# Mutations in a 63-residue minibinder against a bacterial DinB-like protein

## The target and its site

The target is a DinB-like domain-containing protein from Bacteria, and the sequence shown may be one domain of it. Proteins of this family are typically built around a bundle of four helices.

Target sequence: MTIRPIRPKSRSSRLDNSVATEPPTEASVSPELITLNKMIDQAFDHKSWHGTNLKGSIKGITAREAAWRPNREGHNIWEIVVHSAYWKYAVVRRLLSEKRGSFPIKGSNWFVRPSAGMSEAEWKTDLRLLLDLHAKLKRVISELTSKDLAMIAPGSKVRNVDLLTGIAAHDLYHAGQIQLLKRLHSSSGKLPV

The starting binder is a small helical protein and serves as the first reference.

Starting binder sequence: MLRYSDEFLDWVLENGGEPVKALAEAFGFPVDPDLPKNPAFRRVLSAFLGSELDEFFEREFFR

In silico complex, binder last:
């Protein structure tokens, strides 16, 4: 989203459409939006000084690896992926002031994965869901203005800018979890009893 | 309080490699031979494995 600098309109006895106003210009880009886009990009699929990002952490993972969990109390990579997709949907819904119910998997927050019969095809479907929702989030952000960032969306306790910094932090947190799970999976023959 | 057994946390600390080191550094814990026995770090590790940040995120950010 590009914000156009607009000169204050002058009013005269003529119609506005007959007055030579400012020529069309590139809208100014908010420094907040530049920073937010960088944070969100680096948390998901761009290089950064902190190394890992969510998409990079799941590159090359098979359904079998994604299904593995070190114990029954924790979540596996597959569940983290769907959970991450859900919270991108949740942020998008709030930014657009849309009602609940459009997430394609029944439930909220955490979703059991895999279910009986799920395999590589269903894993790829869930990966696509994450990618599509991230792309949608990026499109929604591109339409935001500085004024939008200061607003509190229905269903939120915080400003939109805080939702956006939060969703970037959420991606990094889960990327870290996924990297740990991958390391533990490679060591799974050493699990105690 | 802890979601995971001491035996499981010991295994994670032995086998988690660089991700465990990175977590310790992020929370300001020295990465030294005493880290695996540090009760505060074990609590951080358990919270990280249990995704407690998500519970905080949902509770504090949404109505």
């Amino acid at each position: 989203m590009t914000i156009r600098p607009i000169r204050p309109k002058s009013r005269s006895s003529r119609l506005d459409n007959s007055v030579a106003t400012e020529p069309p210009t590139e809208a100014s880009v908010s420094p907040e939006l530049i920073t937010l886009n960088k944070m969100i990009d680096q948390a998901f699929d761009h290089k950064s000084w902190h190394g890992t990002n969510l998409k990079g952490s799941i590159k090359g993972i098979t359904a079998r690896e994604a299904a593995w969990r070190p114990n029954r109390e924790g979540h596996n990579i597959w569940e983290i992926v769907v959970h991450s997709a859900y919270w991108k949907y949740a942020v998008v819904r709030r930014l657009l002031s849309e009602k609940r119910g459009s997430f394609p998997i029944k439930g909220s927050n955490w979703f059991v994965r895999p279910s009986a019969g799920m395999s590589e095809a269903e894993w790829k479907t869930d990966l696509r869901l994450l990618l599509d929702l991230h792309a949608k989030l990026k499109r929604v952000i591109s339409e935001l203005t500085s004024k939008d960032l200061a607003m509190i969306a229905p269903g939120s306790k915080v400003r939109n800018v805080d939702l956006l910094t939060g969703i970037a932090a959420h991606d990094l947190y889960h990327a870290g979890q996924i990297q740990l799970l991958k390391r533990l999976h490679s060591s799974s023959g050493k699990l105690p009893v | 309080m802890l979601r995971y057994s001491d035996e499981f946390l010991d295994w994670v600390l032995e086998n988690g490699g660089e991700p465990v080191k990175a977590l310790a550094e992020a929370f300001g814990f020295p990465v030294d031979p005493d880290l695996p026995k540090n009760p505060a770090f074990r609590r951080v590790l358990s919270a990280f494995l249990g995704s407690e940040l998500d519970e905080f995120f949902e509770r504090e950010f949404f109505r």

The site on the target is mostly helical. It mixes hydrophobic and aromatic residues (Trp87, Val91, Tyr173, Leu180, Leu184) with polar and charged ones (His83, His170, Gln177, Arg183), and loops add Pro70, Asn71, His75 and Trp110. Structures and binding outcomes alike are computed with a model, not measured, so whether any design really binds is unknown. A design replaces the reference only when it is predicted to bind better.

## Helix 1, helix 4 and the chain ends

Trp11→Phe with Asn15→Lys, both on helix 1, is classified by prediction as affinity-reducing, and the reference stays. There, Trp11 lies against the target's Leu184, Ser187, Lys190, Leu191 and Pro192, and its side chain hydrogen-bonds to the backbone of Lys190. Asn15 rests on Ser187. The model places neither new side chain reliably. Phenylalanine is smaller and cannot make tryptophan's hydrogen bond, which may explain part of the loss.

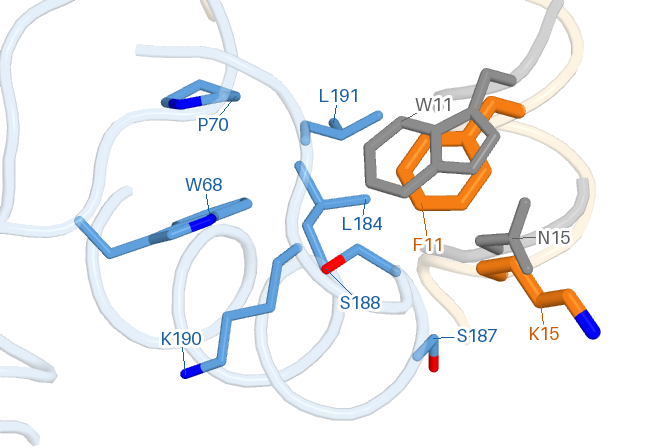
Close-up of Trp11→Phe and Asn15→Lys with target residues Trp68, Pro70, Leu184, Ser187, Ser188, Lys190 and Leu191; the old side chains are gray, the new ones orange and the target's residues blue. Each close-up shows one of several predicted models, with close polar atoms joined by dashes; the text counts only contacts that most of the models share.

The Leu45→Gln, Phe57→His, Glu58→Arg variant's predicted binding underperforms the reference, which is kept. On helix 4 of the reference, Phe57 sits on the target's Gly166 and Glu58 on Trp87, while Leu45 on helix 3 only grazes Leu180. The new contacts cannot be read with confidence. Two hydrophobic side chains become polar, a plausible contributor.

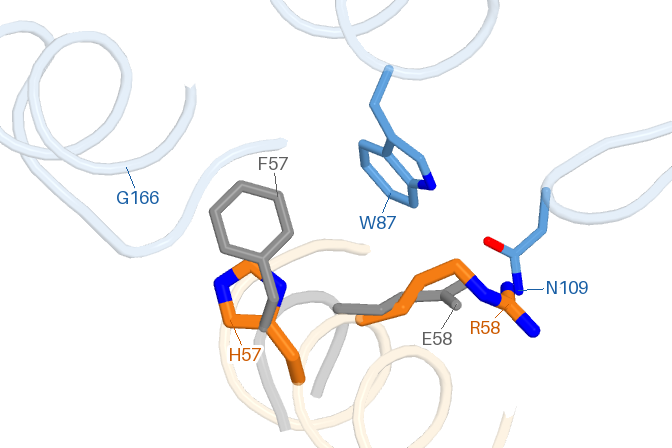
Close-up of Glu58→Arg and Phe57→His with target residues Trp87, Asn109 and Gly166.

With Arg3→Gln, Leu45→Gln and Arg63→Tyr, the binder is predicted to bind the target less readily, so the reference is unchanged. In it, the side chain of Arg3 hydrogen-bonds to the backbone of the target's Glu73. At the other chain end, Arg63 bonds to Ser156 in the same way, pairs backbone to backbone with Gly155, and touches Lys157. Losing the arginines' polar contacts may matter, but the uncertain new pose cannot show which mutation does the harm.

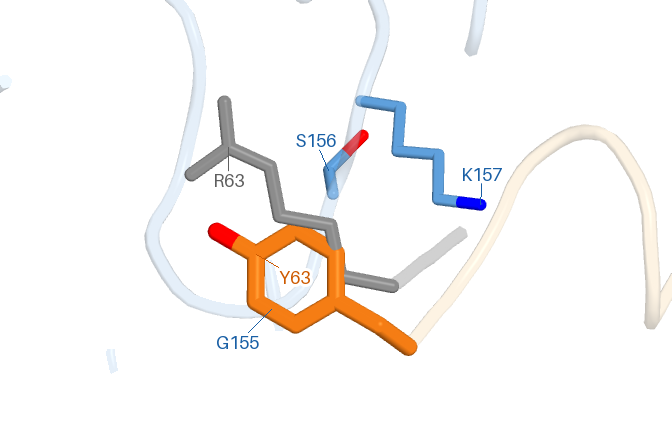
Close-up of Arg63→Tyr with target residues Gly155, Ser156 and Lys157.

## Helices 1 to 3 and the loop at Ser51

When Phe8→Trp, Pro19→Arg and Leu49→His are applied, contact with the target is expected to weaken, and the reference stands. Its Phe8 covers the target's Pro70 and Asn71, Pro19 on helix 2 meets Gln179 and Leu180, and Leu49 on helix 3 makes only marginal contact. None of the replacements is placed reliably. Arginine at 19 would bring positive charge near the target's Arg183, so repulsion is one possible cause.

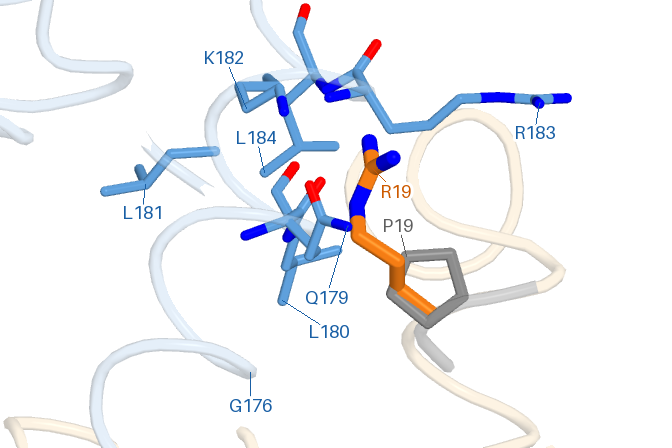
Close-up of Pro19→Arg, laid onto the earlier design's pose, with target residues Gly176, Gln179, Leu180, Leu181, Lys182, Arg183 and Leu184.

The Ser51→His variant's predicted affinity for the target decreases, and the reference remains. Ser51, in the loop before helix 4, hydrogen-bonds to the target's Gln177; the histidine has no dependable pose. As the only mutation, it carries the loss itself. Its larger ring may not fit where a small serine does.

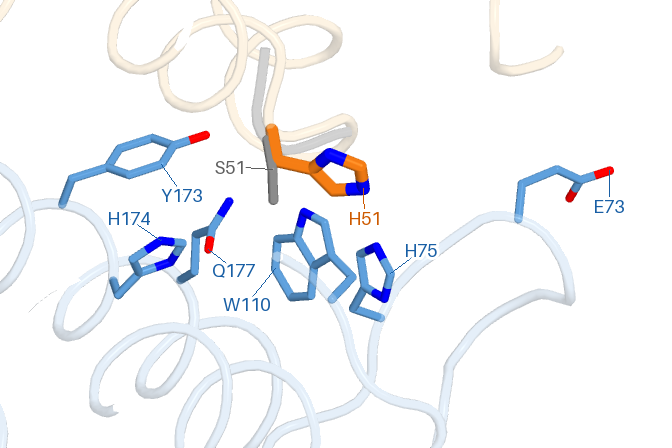
Close-up of Ser51→His with target residues Glu73, His75, Trp110, Tyr173, His174 and Gln177.

## Helix 4 and the first two helices

Glu58→Ile, alone on helix 4, is classified by prediction as affinity-enhancing, by a large margin, and becomes the new reference. Both side chains rest on the target's Trp87, but isoleucine offers a hydrophobic surface in place of a charge, which probably suits the tryptophan better. Nearby, Asp54 now touches the target's His174 and Phe57 reaches Ala169 and His170, while Arg63 loses its backbone pairing with Gly155.

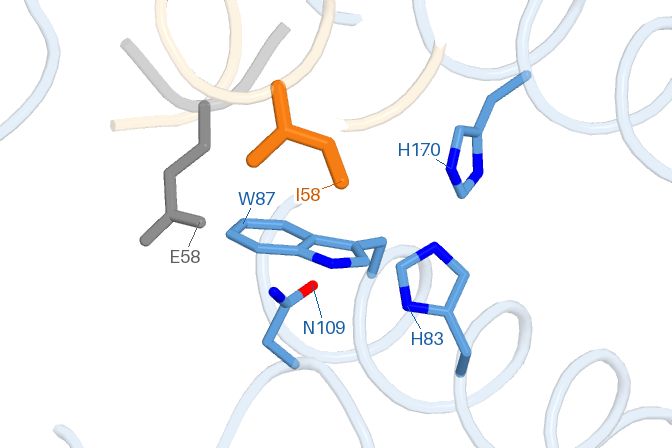
Close-up of Glu58→Ile with target residues His83, Trp87, Asn109 and His170.

The Glu7→Arg, Asn15→Val, Pro19→Gly variant's predicted binding falls far below the reference, which stays in place. Arg7 settles on the target's Pro192, which Glu7 hardly met. Position 15 keeps its backbone hydrogen bond to Arg183 and its contact with Ser187. Gly19, however, loses proline's hold on Gln179 and Leu180. That missing side chain may contribute, though the drop cannot be assigned to one mutation.

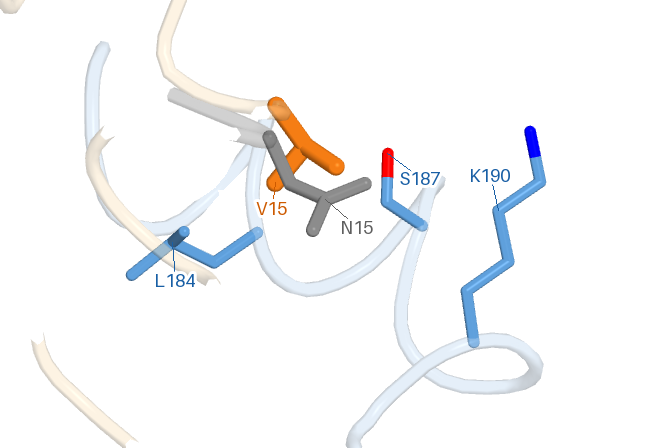
Close-up of Asn15→Val with target residues Leu184, Ser187 and Lys190.

With Phe48→Met, Asp54→Asn and Arg63→Thr, the binder is predicted to bind the target much less readily, and the reference is retained. Met48 gives up Phe48's contact with the target's Leu180 and its backbone bond to Tyr173, although Ala47 takes up a backbone bond there. Asn54 keeps its hydrogen bonds to His83 and His170 but loses the one to His174. Thr63 regains the backbone pairing with Gly155, yet Phe57 and Phe62 lose contacts. The loss of an aromatic ring at 48 and of a charge at 54 may both count.

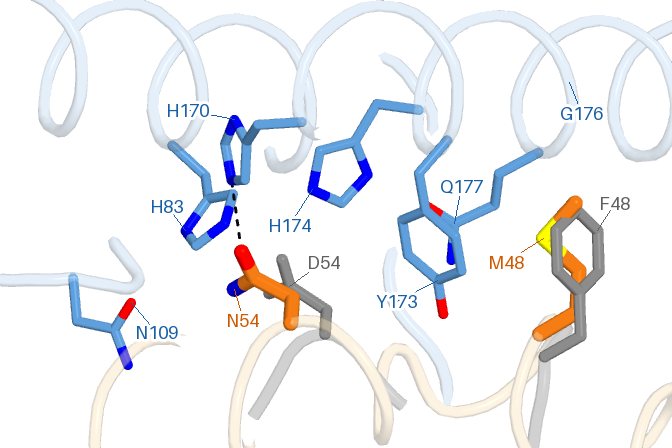
Close-up of Asp54→Asn and Phe48→Met with target residues His83, Asn109, His170, Tyr173, His174, Gly176 and Gln177.

When Asp54→Glu and Phe61→Asn are applied, contact with the target is expected to weaken greatly, so the reference holds. Glu54 keeps the hydrogen bonds to all three target histidines but no longer touches Tyr173. Asn61 even gains a backbone pairing with Lys157. Meanwhile Leu53 lets go of Tyr173, and Phe57 of Gly166 and Ala169. Glutamate's extra length may disturb these neighbors, but Asn61 could share the blame.

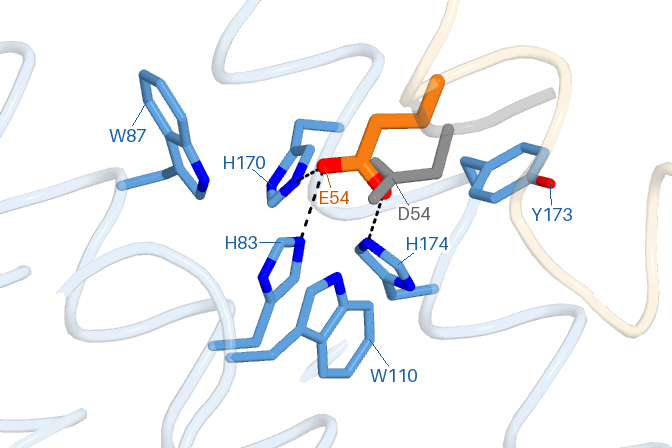
Close-up of Asp54→Glu with target residues His83, Trp87, Trp110, His170, Tyr173 and His174.

The Trp11→Glu, Phe62→Asn variant's predicted affinity for the target decreases strongly, and the reference stays. Its Trp11 covers the target's Leu184, Leu191 and Pro192, among others, while Phe62, near the end of the chain, sits among Trp87, Val91, Leu163, Gly166, Ile167 and His170. Neither replacement has a trustworthy pose. Both mutations put a polar side chain where a large aromatic one met a largely hydrophobic surface, a likely reason for the size of the loss.

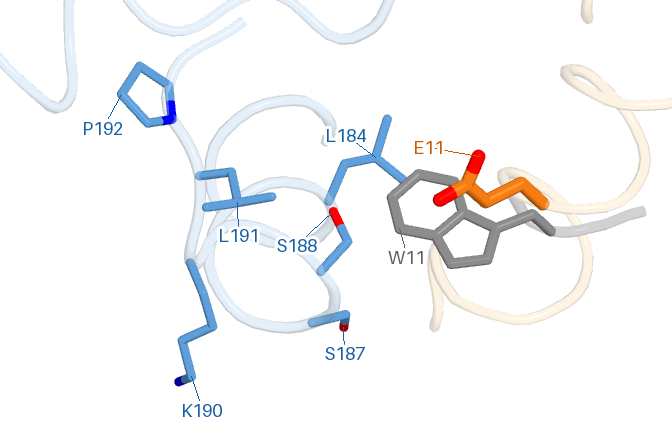
Close-up of Trp11→Glu with target residues Leu184, Ser187, Ser188, Lys190, Leu191 and Pro192.

## The N-terminal segment and the outer positions

Tyr4→Gln with Val12→Ala is classified by prediction as affinity-reducing, and the reference is kept. Gln4 exchanges tyrosine's packing against the target's Asn71 for a hydrogen bond to it. Ala12 still meets Leu184 but no longer reaches Leu180. The shrinking of hydrophobic surface at both positions is a reasonable explanation.

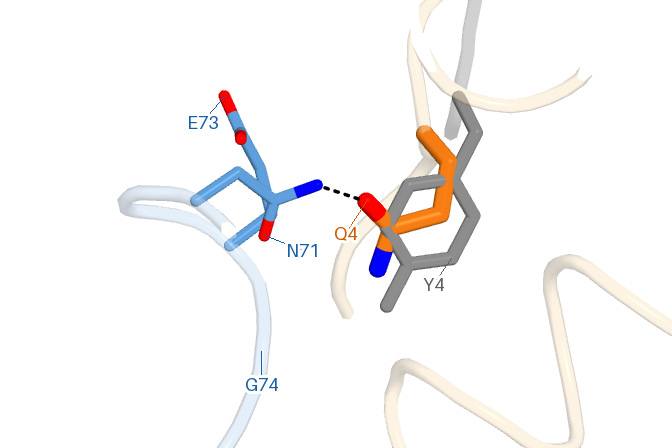
Close-up of Tyr4→Gln with target residues Asn71, Glu73 and Gly74.

The Glu52→Lys variant's predicted binding underperforms the reference, which remains. Glu52 has no lasting contact with the target, and Lys52 only grazes Tyr173. Around it, Asp54 loses Tyr173, Phe57 loses Ala169 and Phe62 its backbone bond to Arg94, while Phe61 gains contacts with Lys157 and Val158. The contacts at position 52 itself do not explain the result.

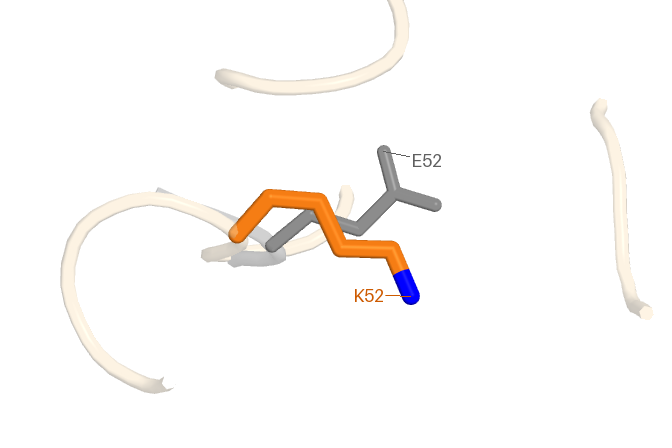
Close-up of Glu52→Lys, with no target residue close enough to be drawn.

With Leu2→Ser and Glu60→Arg, the binder is predicted to bind the target more readily, and this design becomes the reference. Ser2 scarcely meets the target's Glu73, on which Leu2 rested, and position 60 makes only slight contact with Val158 before and after. The contacts do not account for the gain, nor show which mutation brings it.

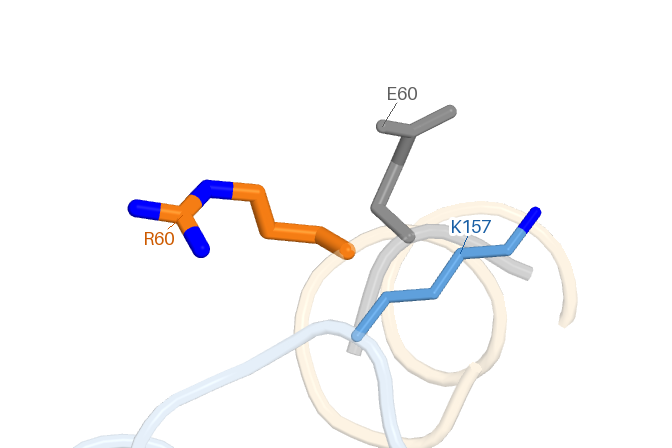
Close-up of Glu60→Arg with target residue Lys157.

When Pro33→Glu is applied, contact with the target is expected to persist unchanged, and the reference is not replaced. Neither side chain holds any steady contact with the target, which fits a loop position outside the interface.

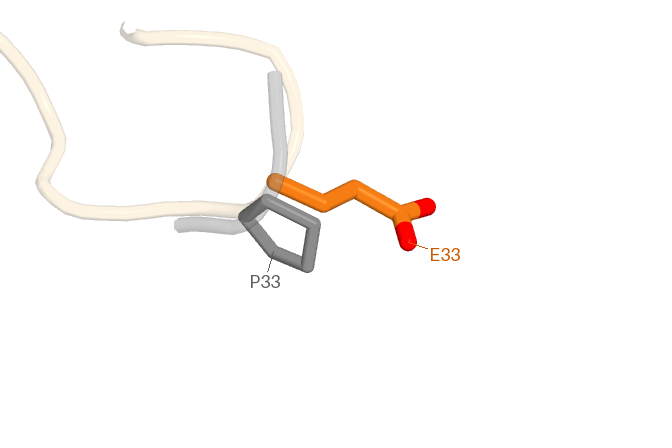
Close-up of Pro33→Glu, with no target residue close enough to be drawn.

## Helix 2, helix 3 and position 57

The Pro19→Glu, Ser46→Asp, Gly50→Ser variant's predicted affinity for the target increases, and it becomes the reference. Glu19 keeps proline's contacts with the target's Gln179 and Leu180 and adds a salt bridge with Arg183, an attraction of opposite charges that may drive the gain. Asp46 touches nothing steadily and Ser50 only grazes His75. Ser51 recovers its hydrogen bond to Gln177 and Leu49 gains Leu181, while Trp11 loses Ser187. No design tests the three mutations apart.

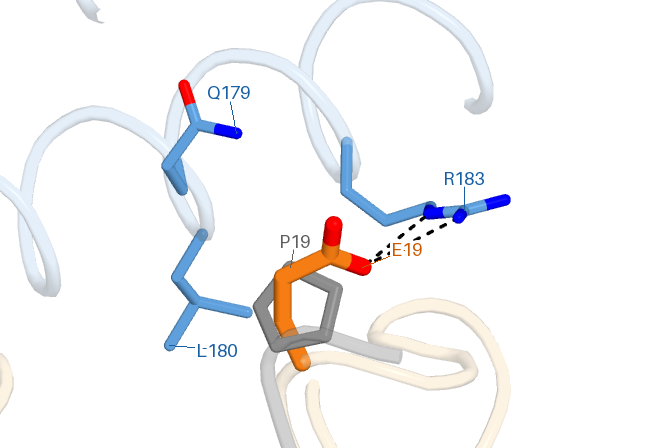
Close-up of Pro19→Glu with target residues Gln179, Leu180 and Arg183.

Tyr4→Phe, Glu19→Trp and Phe57→Lys together are classified by prediction as strongly affinity-reducing, and the reference stands. The mutations remove the Glu19 salt bridge with the target's Arg183 and replace the ring that Phe57 lays on Gly166, Ala169 and His170. No new side chain is confidently placed. Both changes are plausible causes, and the part played by Phe4 is unknown.

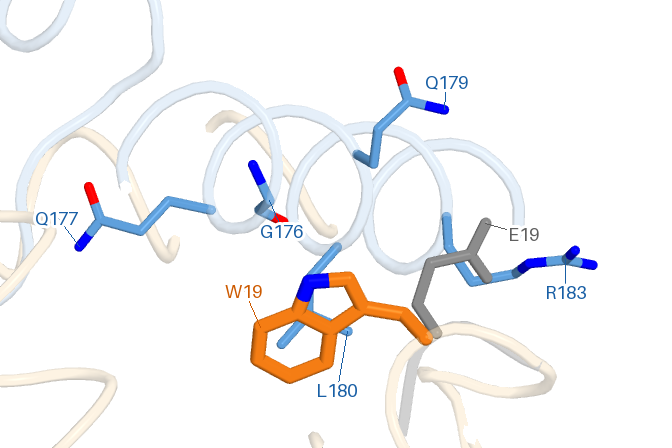
Close-up of Glu19→Trp, laid onto the earlier design's pose, with target residues Gly176, Gln177, Gln179, Leu180 and Arg183.

## The complete interface

The best design overall is the one that introduces Glu19, Asp46 and Ser50, on top of Ile58, Ser2 and Arg60. It is predicted to bind far better than the start.

Final binder sequence: MSRYSDEFLDWVLENGGEEVKALAEAFGFPVDPDLPKNPAFRRVLDAFLSSELDEFFIRRFFR

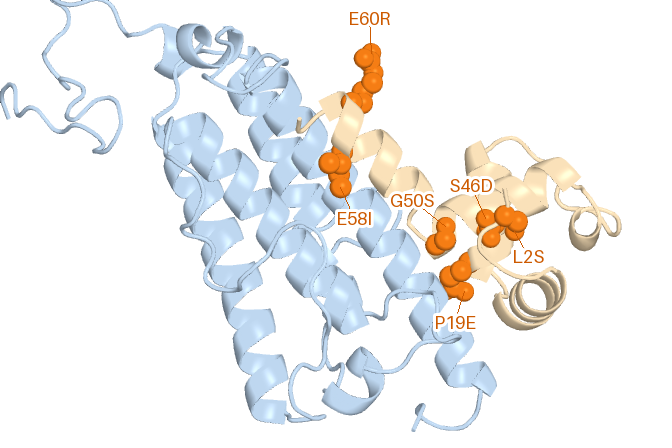
The whole final complex, with the target pale blue, the binder pale orange, and the side chains that differ from the start shown as orange spheres.

## What this target wants from a binder

The predictions favor a hydrophobic, largely aromatic core with a few well-placed polar contacts. The clearest lesson is at position 58, where isoleucine alone improves on glutamate against the target's Trp87. Large aromatic side chains appear to suit positions 11, 48, 57 and 62: every replacement tried there accompanies a loss, though always alongside other mutations.

Position 54 seems to want aspartate beside the target's histidines, since neither asparagine nor glutamate fares well in combination. Position 19 appears to favor a negative charge facing Arg183; arginine, glycine and tryptophan all appear in weaker designs. Position 51 favors a small serine over histidine. Glu52 is best left alone, for reasons the contacts do not reveal, while position 33 seems free to vary.

What to avoid, on these predictions, is polar or charged side chains in the aromatic core, positive charge near Arg183, and bulk at position 51.